# Fitting a minibinder to a phage tail assembly protein

The surface this binder covered was a largely hydrophobic patch formed by helices and loops, with acidic side chains around its rim. It belonged to a phage tail assembly protein from Comamonas, and the binder was a helical protein of 88 residues. Nothing here was measured in a laboratory: both the structures and the outcomes were computed.

Target sequence: MQTAEQTKQTTAAHTRKSASVTLVQPVVRAGQTIGQVQILKPSVGDLRGLLLVEVLNMKVDALAKLLPRVTVPNLMEAEIFQMDTVDLVSMATEAAIFLTGATVPTESE

Starting binder: DEEELEELENMSLAELVARDYLRSNKKTARRFYEKGLRNPEKLRRFFWVYRHIAKIQGLDDEEYRRIERLKKRVLKRIEAVAEEEEED

The predicted pose of the binder on its target:
Amino acid sequence: MQTAEQTKQTTAAHTRKSASVTLVQPVVRAGQTIGQVQILKPSVGDLRGLLLVEVLNMKVDALAKLLPRVTVPNLMEAEIFQMDTVDLVSMATEAAIFLTGATVPTESE
Amino acid sequence: DEEELEELENMSLAELVARDYLRSNKKTARRFYEKGLRNPEKLRRFFWVYRHIAKIQGLDDEEYRRIERLKKRVLKRIEAVAEEEEED
Repeated sequence: MQTAEQTKQTTAAHTRKSASVTLVQPVVRAGQTIGQVQILKPSVGDLRGLLLVEVLNMKVDALAKLLPRVTVPNLMEAEIFQMDTVDLVSMATEAAIFLTGATVPTESE
Repeated sequence: DEEELEELENMSLAELVARDYLRSNKKTARRFYEKGLRNPEKLRRFFWVYRHIAKIQGLDDEEYRRIERLKKRVLKRIEAVAEEEEED
């Protein structure tokens, strides 16, 4: 049985700008293992109820509320608090790139 | 546990990076060094963005230097981990 929320998430992942993050420590749920997550460009709706300054300062509590809204598949807040530090870093970094419009340099010399 | 969750709720990600990759902790230090420090592109990308955000927010020179010091110390440990792998 598919909920309207799951349908919205799937459609959003198809049409929205996103970045892929491969997890070094997969998230394990009953009957499923999540090893890769898409980070969607946050919409205004995804930031509802959050303080942008806390998100940009990368407060863990703020990230734990934002990332469930912008990950495909959607992660749970409890899972965020248990994730490996480097995986949280990766997801937060991609979200911050979208929020700031930054163009991160590649090695180009 | 509940004390760990309260600590995390009050931390920034930069503080968590410092805790896990720079603090000496015999119980957990090697495990964290292996995962984060063996994924240097992820950490490099984080530090660039974190510094960029700090610049946009107009942090003073002291805050900027703290961020640069954190970045340099973590990158130095990444190099040390890479050298250990090549010496075996």

The binder's first helix lay against the target's Phe81, its second reached Met58, Thr85 and Val89, and its fourth ran past Thr93 and Ile97 to the tail around Pro105. Each trial altered the current lead, the best design up to that point, and was compared with it. Every change was in the binder.

## The second and fourth helices

Trial 1 changed leucine 16 to methionine and tryptophan 48 to glycine, and computed binding went down sharply. Leu16 had rested on the target's Thr85, which methionine only grazed. Trp48 had covered the target's Ala102, Val104 and Pro105, whereas glycine hardly reached Pro105. Glycine also tends to loosen a helix, so lost packing and lost rigidity may both have contributed.

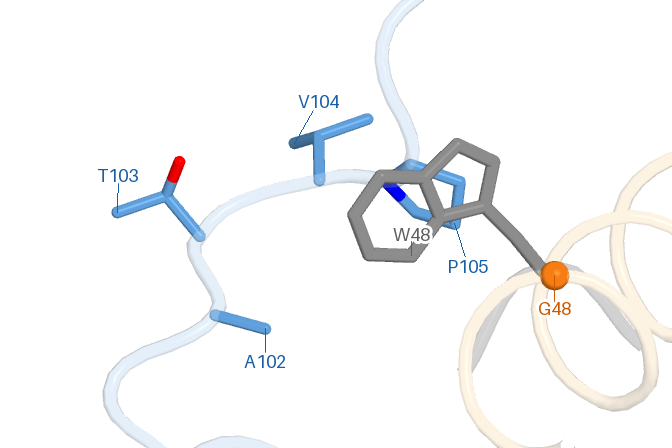
Tryptophan 48 to glycine is shown beside the target's Ala102, Val104 and Pro105, with the old side chain gray, the new one orange and target residues blue. The close-ups each come from a single predicted structure, whose polar contacts are dashed; the text follows the consensus of the predictions, so the two can differ.

In trial 2, tyrosine 21 to phenylalanine, glycine 36 to asparagine and lysine 42 to tyrosine ranked far lower. Tyr21 had leaned on the target's Thr85, and Gly36, in a loop, had skirted Val86. Lys42 had lain against Val86 and hydrogen-bonded to the target's Thr22 backbone, a bond tyrosine might struggle to reproduce. The complex could not be modelled reliably, so the new contacts were unknown.

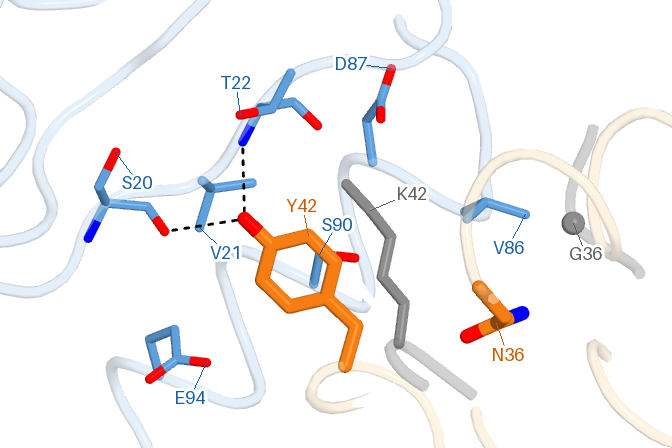
Lysine 42 to tyrosine and glycine 36 to asparagine appear near the target's Thr22 and Val86.

Trial 3, valine 49 to alanine with isoleucine 53 to valine, was expected to be a much weaker binder. Both changes trimmed hydrophobic side chains on the fourth helix. Ala49 only brushed the target's Thr93 and Ile97, where valine had fitted closely, and Val53 kept Leu56 but lost Thr100. The binder's Trp48 and His52 gained contacts, apparently without making up the loss.

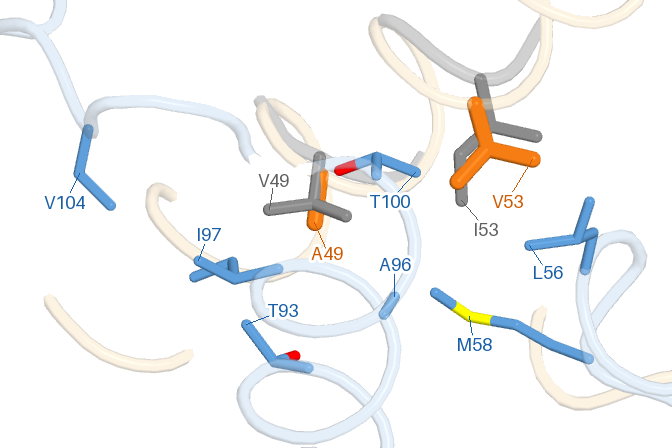
Valine 49 to alanine and isoleucine 53 to valine face the target's Leu56, Thr93, Ile97 and Thr100.

Trial 4 combined phenylalanine 46 to tyrosine, tryptophan 48 to alanine and histidine 52 to proline, and was computed to be strongly unfavorable. No dependable placement emerged. Phe46 had sat on the target's Met58 and Val89, an oily setting for a hydroxyl, and alanine removed the ring covering the target's tail. His52 had made little contact, but proline there could have broken the helix.

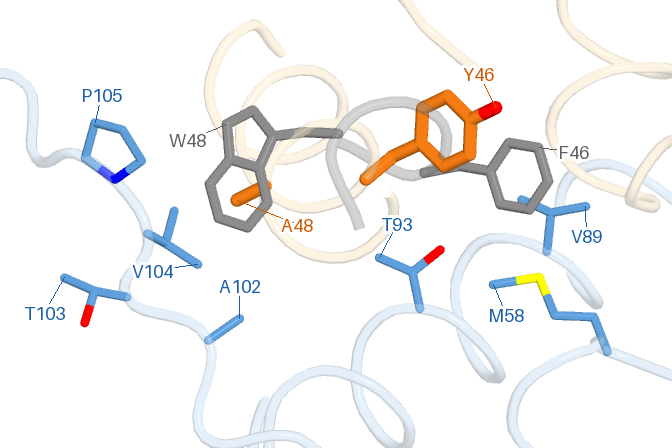
Tryptophan 48 to alanine and phenylalanine 46 to tyrosine are drawn with the target's Met58, Val89, Val104 and Pro105.

With lysine 42 to glutamine and valine 49 to serine, trial 5 ranked far lower. The binder's position was too uncertain to read. Glutamine removed the charge that had approached the target's Thr22 backbone, while serine put a small polar group where valine had met Thr93 and Ile97, plausibly a poor match.

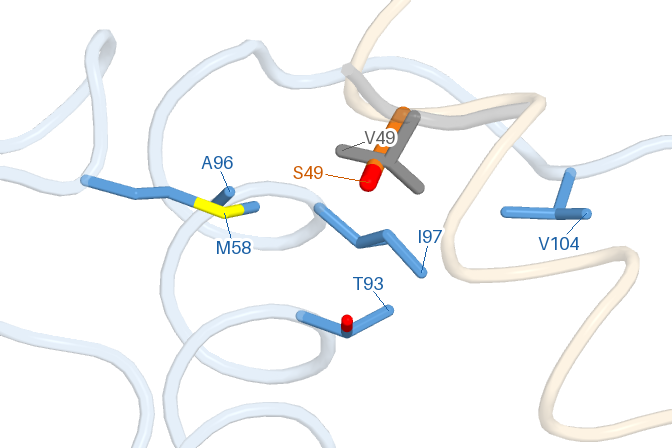
Valine 49 to serine is shown opposite the target's Thr93 and Ile97.

Computed binding fell steeply in trial 6, which changed leucine 13 to valine and aspartate 20 to leucine. Leu13 had nestled among the target's Met58, Leu63, Leu88 and Val89, and Asp20 had hydrogen-bonded to Thr85. Valine has less reach and leucine's side chain cannot form that bond, but without a trustworthy structure the cause stayed open.

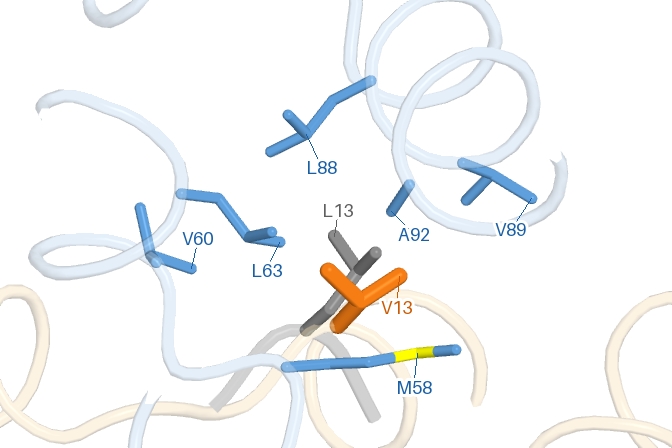
Leucine 13 to valine sits among the target's Met58, Leu63, Leu88 and Val89.

Trial 7 changed valine 17 to serine, tyrosine 21 to serine and phenylalanine 46 to valine, and was expected to be a far weaker binder. Again no placement was convincing. Val17 had lightly touched the target's Thr85 and Val89, Tyr21 had met Thr85, and Phe46 had covered Met58 and Val89. Shrinking them together probably removed too much nonpolar surface.

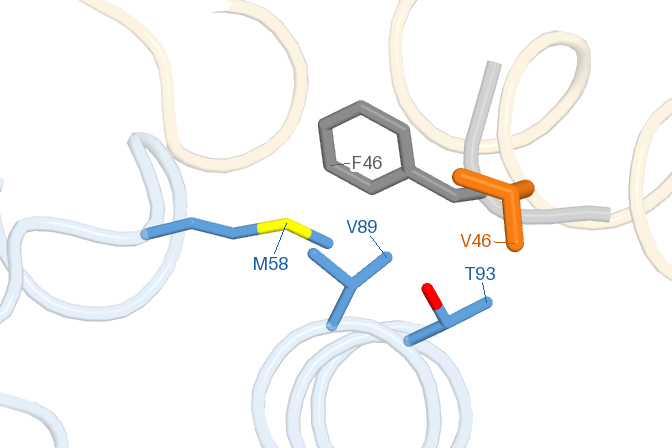
Phenylalanine 46 to valine is drawn against the target's Met58 and Val89.

## The edges of the interface

Trial 8 changed phenylalanine 32 to glutamate and tryptophan 48 to aspartate, and computed binding went up. Phe32, on the third helix, had scarcely met the target's Thr85, and glutamate made no lasting contact. Asp48 kept only Pro105. The binder's Leu37 settled onto Asp84 and His52 onto Ala102, while Ile53 left Thr100.

These shifts did not clearly explain the gain, though both sites may have been exposed enough to suit polar residues. Trp48 was evidently dispensable here, so its loss alone was an unlikely explanation for trials 1 and 4. Both changes entered the current lead.

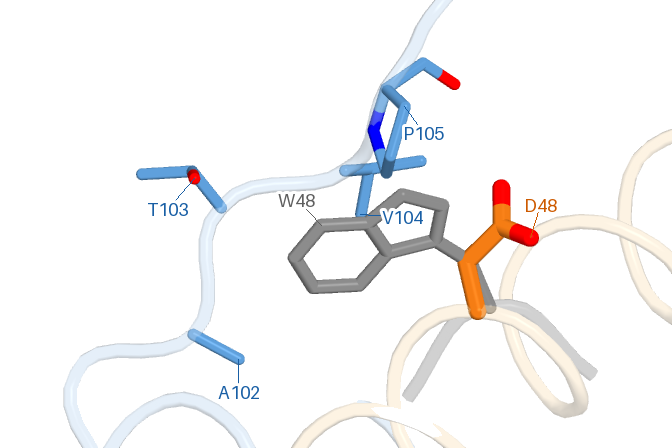
Tryptophan 48 to aspartate lies beside the target's Ala102, Val104 and Pro105.

In trial 9, leucine 8 to isoleucine and aspartate 48 to alanine left computed binding about level. Position 8 traded the target's Phe81 for Val60, one hydrophobic partner for another. Ala48 gave up Pro105 and just grazed Val104, and the binder's Val49 lost Thr93. Position 48 seemed to need neither bulk nor charge. The current lead stood.

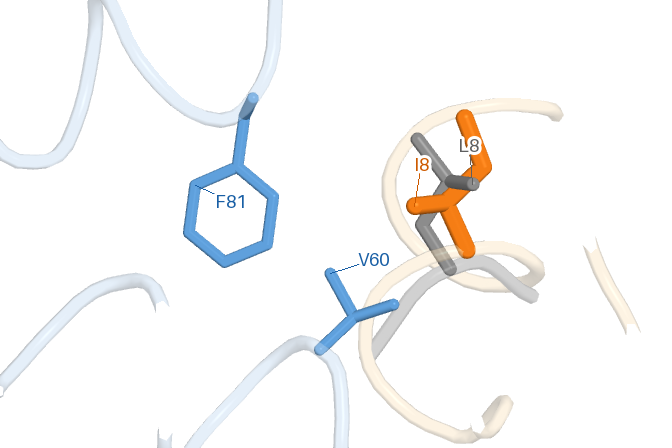
Leucine 8 to isoleucine is shown with the target's Val60 and Phe81.

## The hydrophobic patch and its neighboring loop

Trial 10, leucine 13 to phenylalanine with lysine 42 to valine, was computed to be highly unfavorable. Phe13 touched the target's Met58, Val60 and Val89 but lost Leu63, Leu88 and the backbone hydrogen bond to Met58. The binder's Leu5, Leu8 and Glu9 all came off Phe81, suggesting that the ring had displaced the first helix. Val42 gained packing on Val86 and Ser90, which lysine only skimmed in this lead.

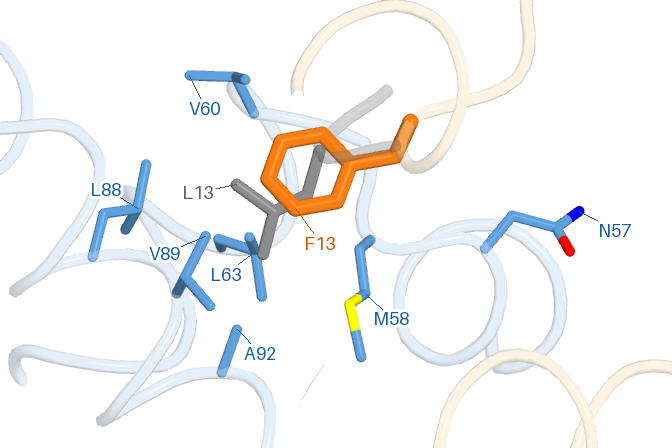
Leucine 13 to phenylalanine appears among the target's Met58, Val60, Leu63, Leu88 and Val89.

Trial 11 changed asparagine 10 to glutamine and leucine 13 to valine, and ranked about the same. Position 10 kept its hydrogen bond to the target's Lys59, made through the backbone. Val13 lost Leu63 but retained Leu88, Val89 and both the packing and the bond with Met58. Neither change was kept, but this tolerance of valine cast suspicion on Leu20 in trial 6, although the lead had since changed.

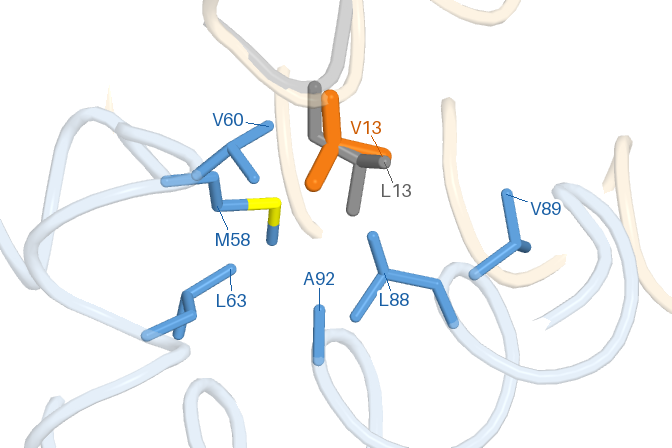
Leucine 13 to valine is drawn with the target's Met58, Leu63, Leu88 and Val89.

Computed binding hardly moved in trial 12, which changed glutamate 9 to methionine and serine 12 to glutamine. Met9 kept the target's Phe81 and added packing and a backbone hydrogen bond with Asp61. Gln12, like serine, only skimmed the target from Asn57 to Val60. The added contacts brought no predicted advantage, and the current lead remained.

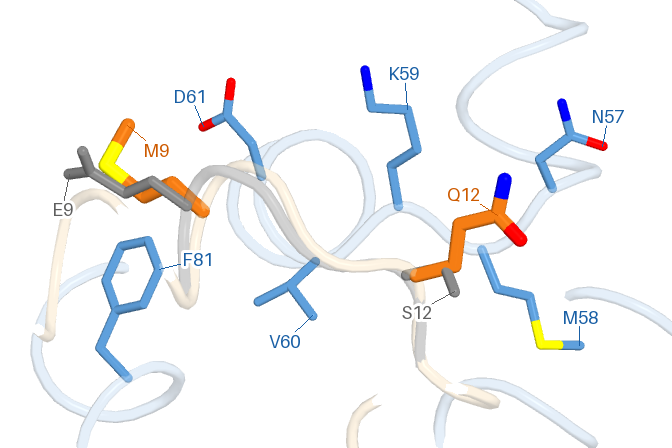
Glutamate 9 to methionine and serine 12 to glutamine face the target's Lys59, Val60, Asp61 and Phe81.

Trial 13 brought together leucine 8 to valine, lysine 42 to leucine and valine 49 to methionine, and ranked far lower. Val8 lost the target's Phe81, while Leu42 gained packing on Val86, Val89 and Ser90. Met49 kept Ile97 but exchanged Thr93 and Ala102 for Ala96 and Val104. The binder's Leu13 stopped packing on Met58 and Leu16 left Thr85, so the longer side chains may have unsettled the central fit.

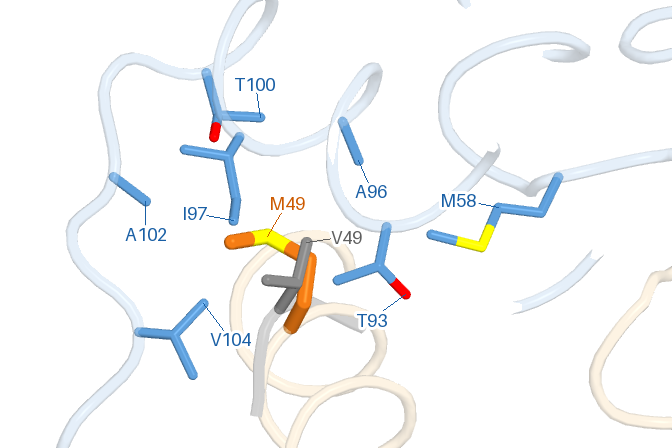
Valine 49 to methionine is shown near the target's Thr93, Ala96, Ile97 and Val104.

Trial 14 changed leucine 5 to methionine, serine 12 to glycine and isoleucine 53 to leucine, and was expected to be a weaker binder. Met5 stayed on the target's Phe81, and Leu53 added Met58, Ala96 and Thr100 to Leu56, though the binder's Leu16 lost Thr85. The contacts explained little; glycine may have made the loop before the second helix too flexible.

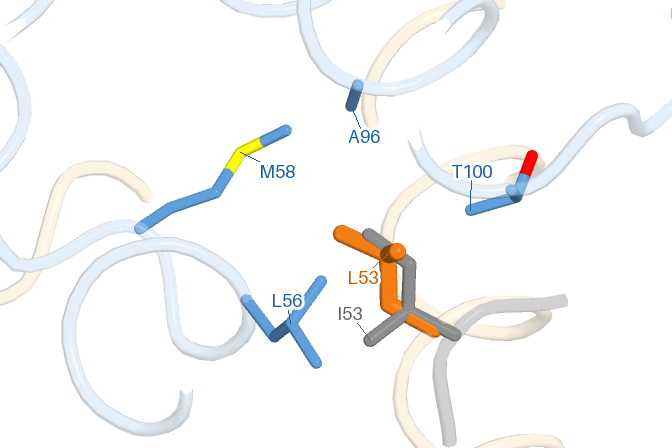
Isoleucine 53 to leucine sits by the target's Leu56, Met58, Ala96 and Thr100.

## The polar rim

In trial 15, asparagine 10 to serine and leucine 37 to arginine were computed to be roughly neutral. Ser10 preserved the backbone bond to the target's Lys59. Leu37 had lain across the target's Val24, Gln25 and Asp84; arginine gave up Val24 but hydrogen-bonded to Gln25 and formed a salt bridge with Asp84. Polar gains perhaps just offset the lost packing, and the current lead was retained.

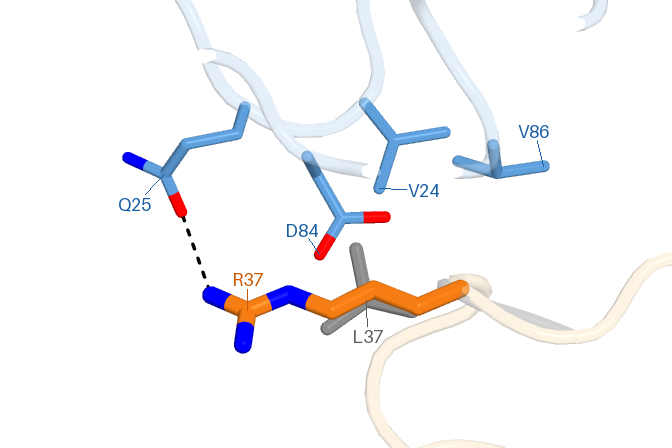
Leucine 37 to arginine is drawn with the target's Val24, Gln25 and Asp84.

Trial 16 changed glutamate 9 to lysine, serine 12 to threonine and aspartate 20 to arginine, and ranked higher. Lys9 kept the target's Phe81 and added packing and a backbone bond with Asp61, while Thr12 remained peripheral. Arg20 replaced the hydrogen bond to Thr85 with packing there and a salt bridge to Asp84. The binder's Leu8 gained Val60, and Tyr21 left Thr85.

Met9 had made the same contacts without benefit, so reversing charges near the target's aspartates was a plausible explanation, though no change was isolated. All three joined the current lead.

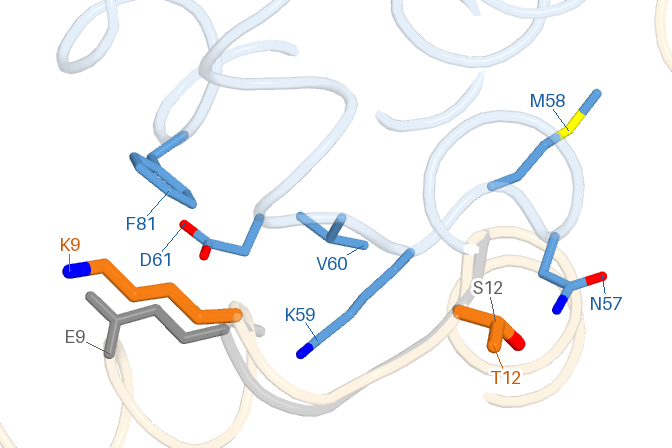
Glutamate 9 to lysine and serine 12 to threonine appear beside the target's Lys59, Val60, Asp61 and Phe81.

Computed binding went down in trial 17, with lysine 35 to tyrosine and glutamine 57 to isoleucine. Tyr35 lay against the target's Val24 and Asp84, where lysine in this lead only brushed Val24. Ile57 met the target's Leu56 but forfeited glutamine's hydrogen bond to Asn57. The new packing may not have repaid the lost bond and charge.

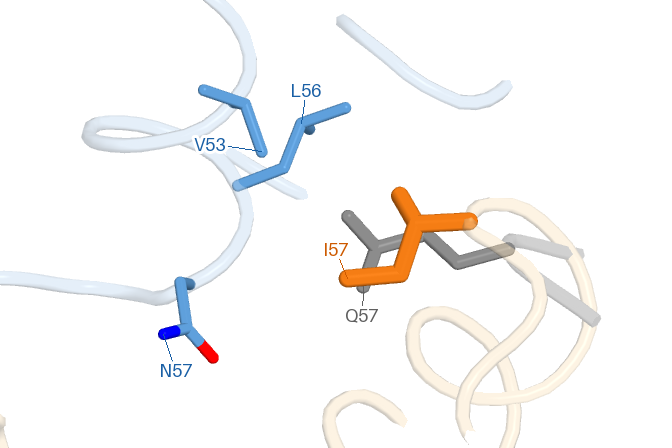
Glutamine 57 to isoleucine is shown with the target's Val53, Leu56 and Asn57.

Trial 18, lysine 9 to asparagine with leucine 13 to isoleucine, was computed to be unfavorable. Asn9 kept the target's Phe81 but lost Asp61, and the binder's Leu8 slipped off Val60. Ile13 held its other partners but lost Val89, which even valine had reached. Either loss could have mattered.

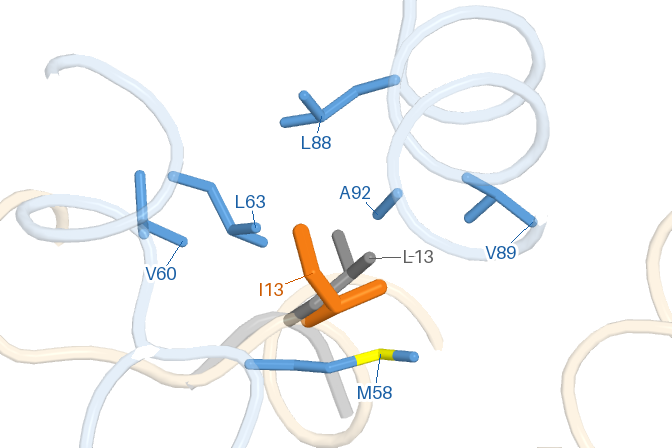
Leucine 13 to isoleucine lies among the target's Met58, Leu63, Leu88 and Val89.

Trial 19 changed asparagine 10 to lysine, lysine 35 to tyrosine and asparagine 39 to leucine, and ranked far lower. Positions 10 and 35 still only grazed the target's Lys59 and Val24, while Leu39 closed onto Val86. However, the binder's Leu8 lost Val60, Lys9 lost its bond to Asp61, and Leu37 left Asp84. Repulsion between Lys10 and the target's Lys59, or a disturbed loop around position 39, might have been responsible.

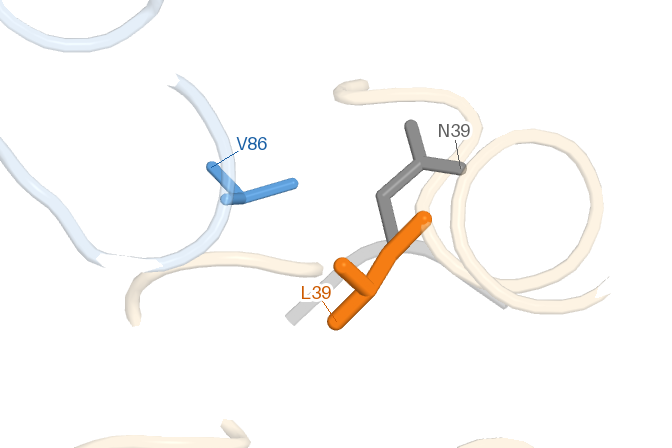
Asparagine 39 to leucine is drawn beside the target's Val86.

## The interface as a whole

The best design came from trial 16 and carried Lys9, Thr12, Arg20, Glu32 and Asp48. It ranked far higher than the starting binder, and its interface was predicted with confidence.

Final binder: DEEELEELKNMTLAELVARRYLRSNKKTARREYEKGLRNPEKLRRFFDVYRHIAKIQGLDDEEYRRIERLKKRVLKRIEAVAEEEEED

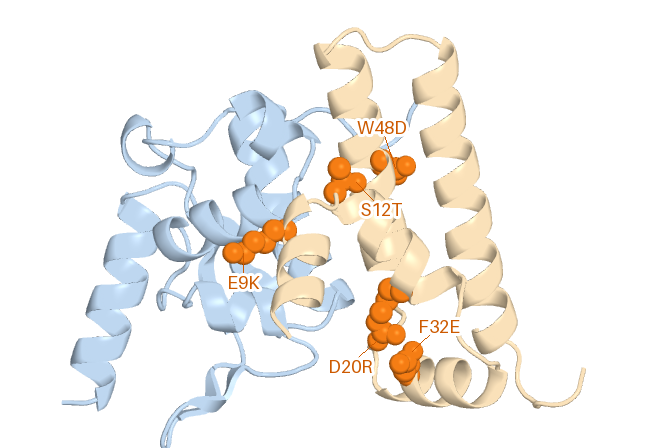
The final complex shows the target in pale blue and the binder in pale orange, with side chains that differ from the start as orange spheres.

Because changes always came in groups, the lessons for single positions remained inferences. The predictions favored a closely fitted hydrophobic center: binder Leu13 among the target's Met58, Leu63, Leu88 and Val89, Phe46 over Met58 and Val89, and Val49 against Thr93 and Ile97. Around these, Leu5 and Leu8 covered Phe81, Leu16 met Thr85 and Ile53 met Leu56, while the backbones of residues 9, 11 and 13 bonded to Asp61, Val60 and Met58.

At the rim, the predictions favored positive side chains near the target's acids, with Lys9 by Asp61, Arg20 by Asp84 and Arg45 by Glu94. They also supported keeping Gln57 for its bond to the target's Asn57. Position 32 accepted a charge, and position 48 needed no large ring.

They argued against an aromatic residue at 13, shrinking or lengthening Val49, replacing Phe46 or Lys42, and putting glycine or proline in the fourth helix. Extra hydrophobic contact at the margins brought no computed gain when the existing packing and hydrogen bonds were lost along the way.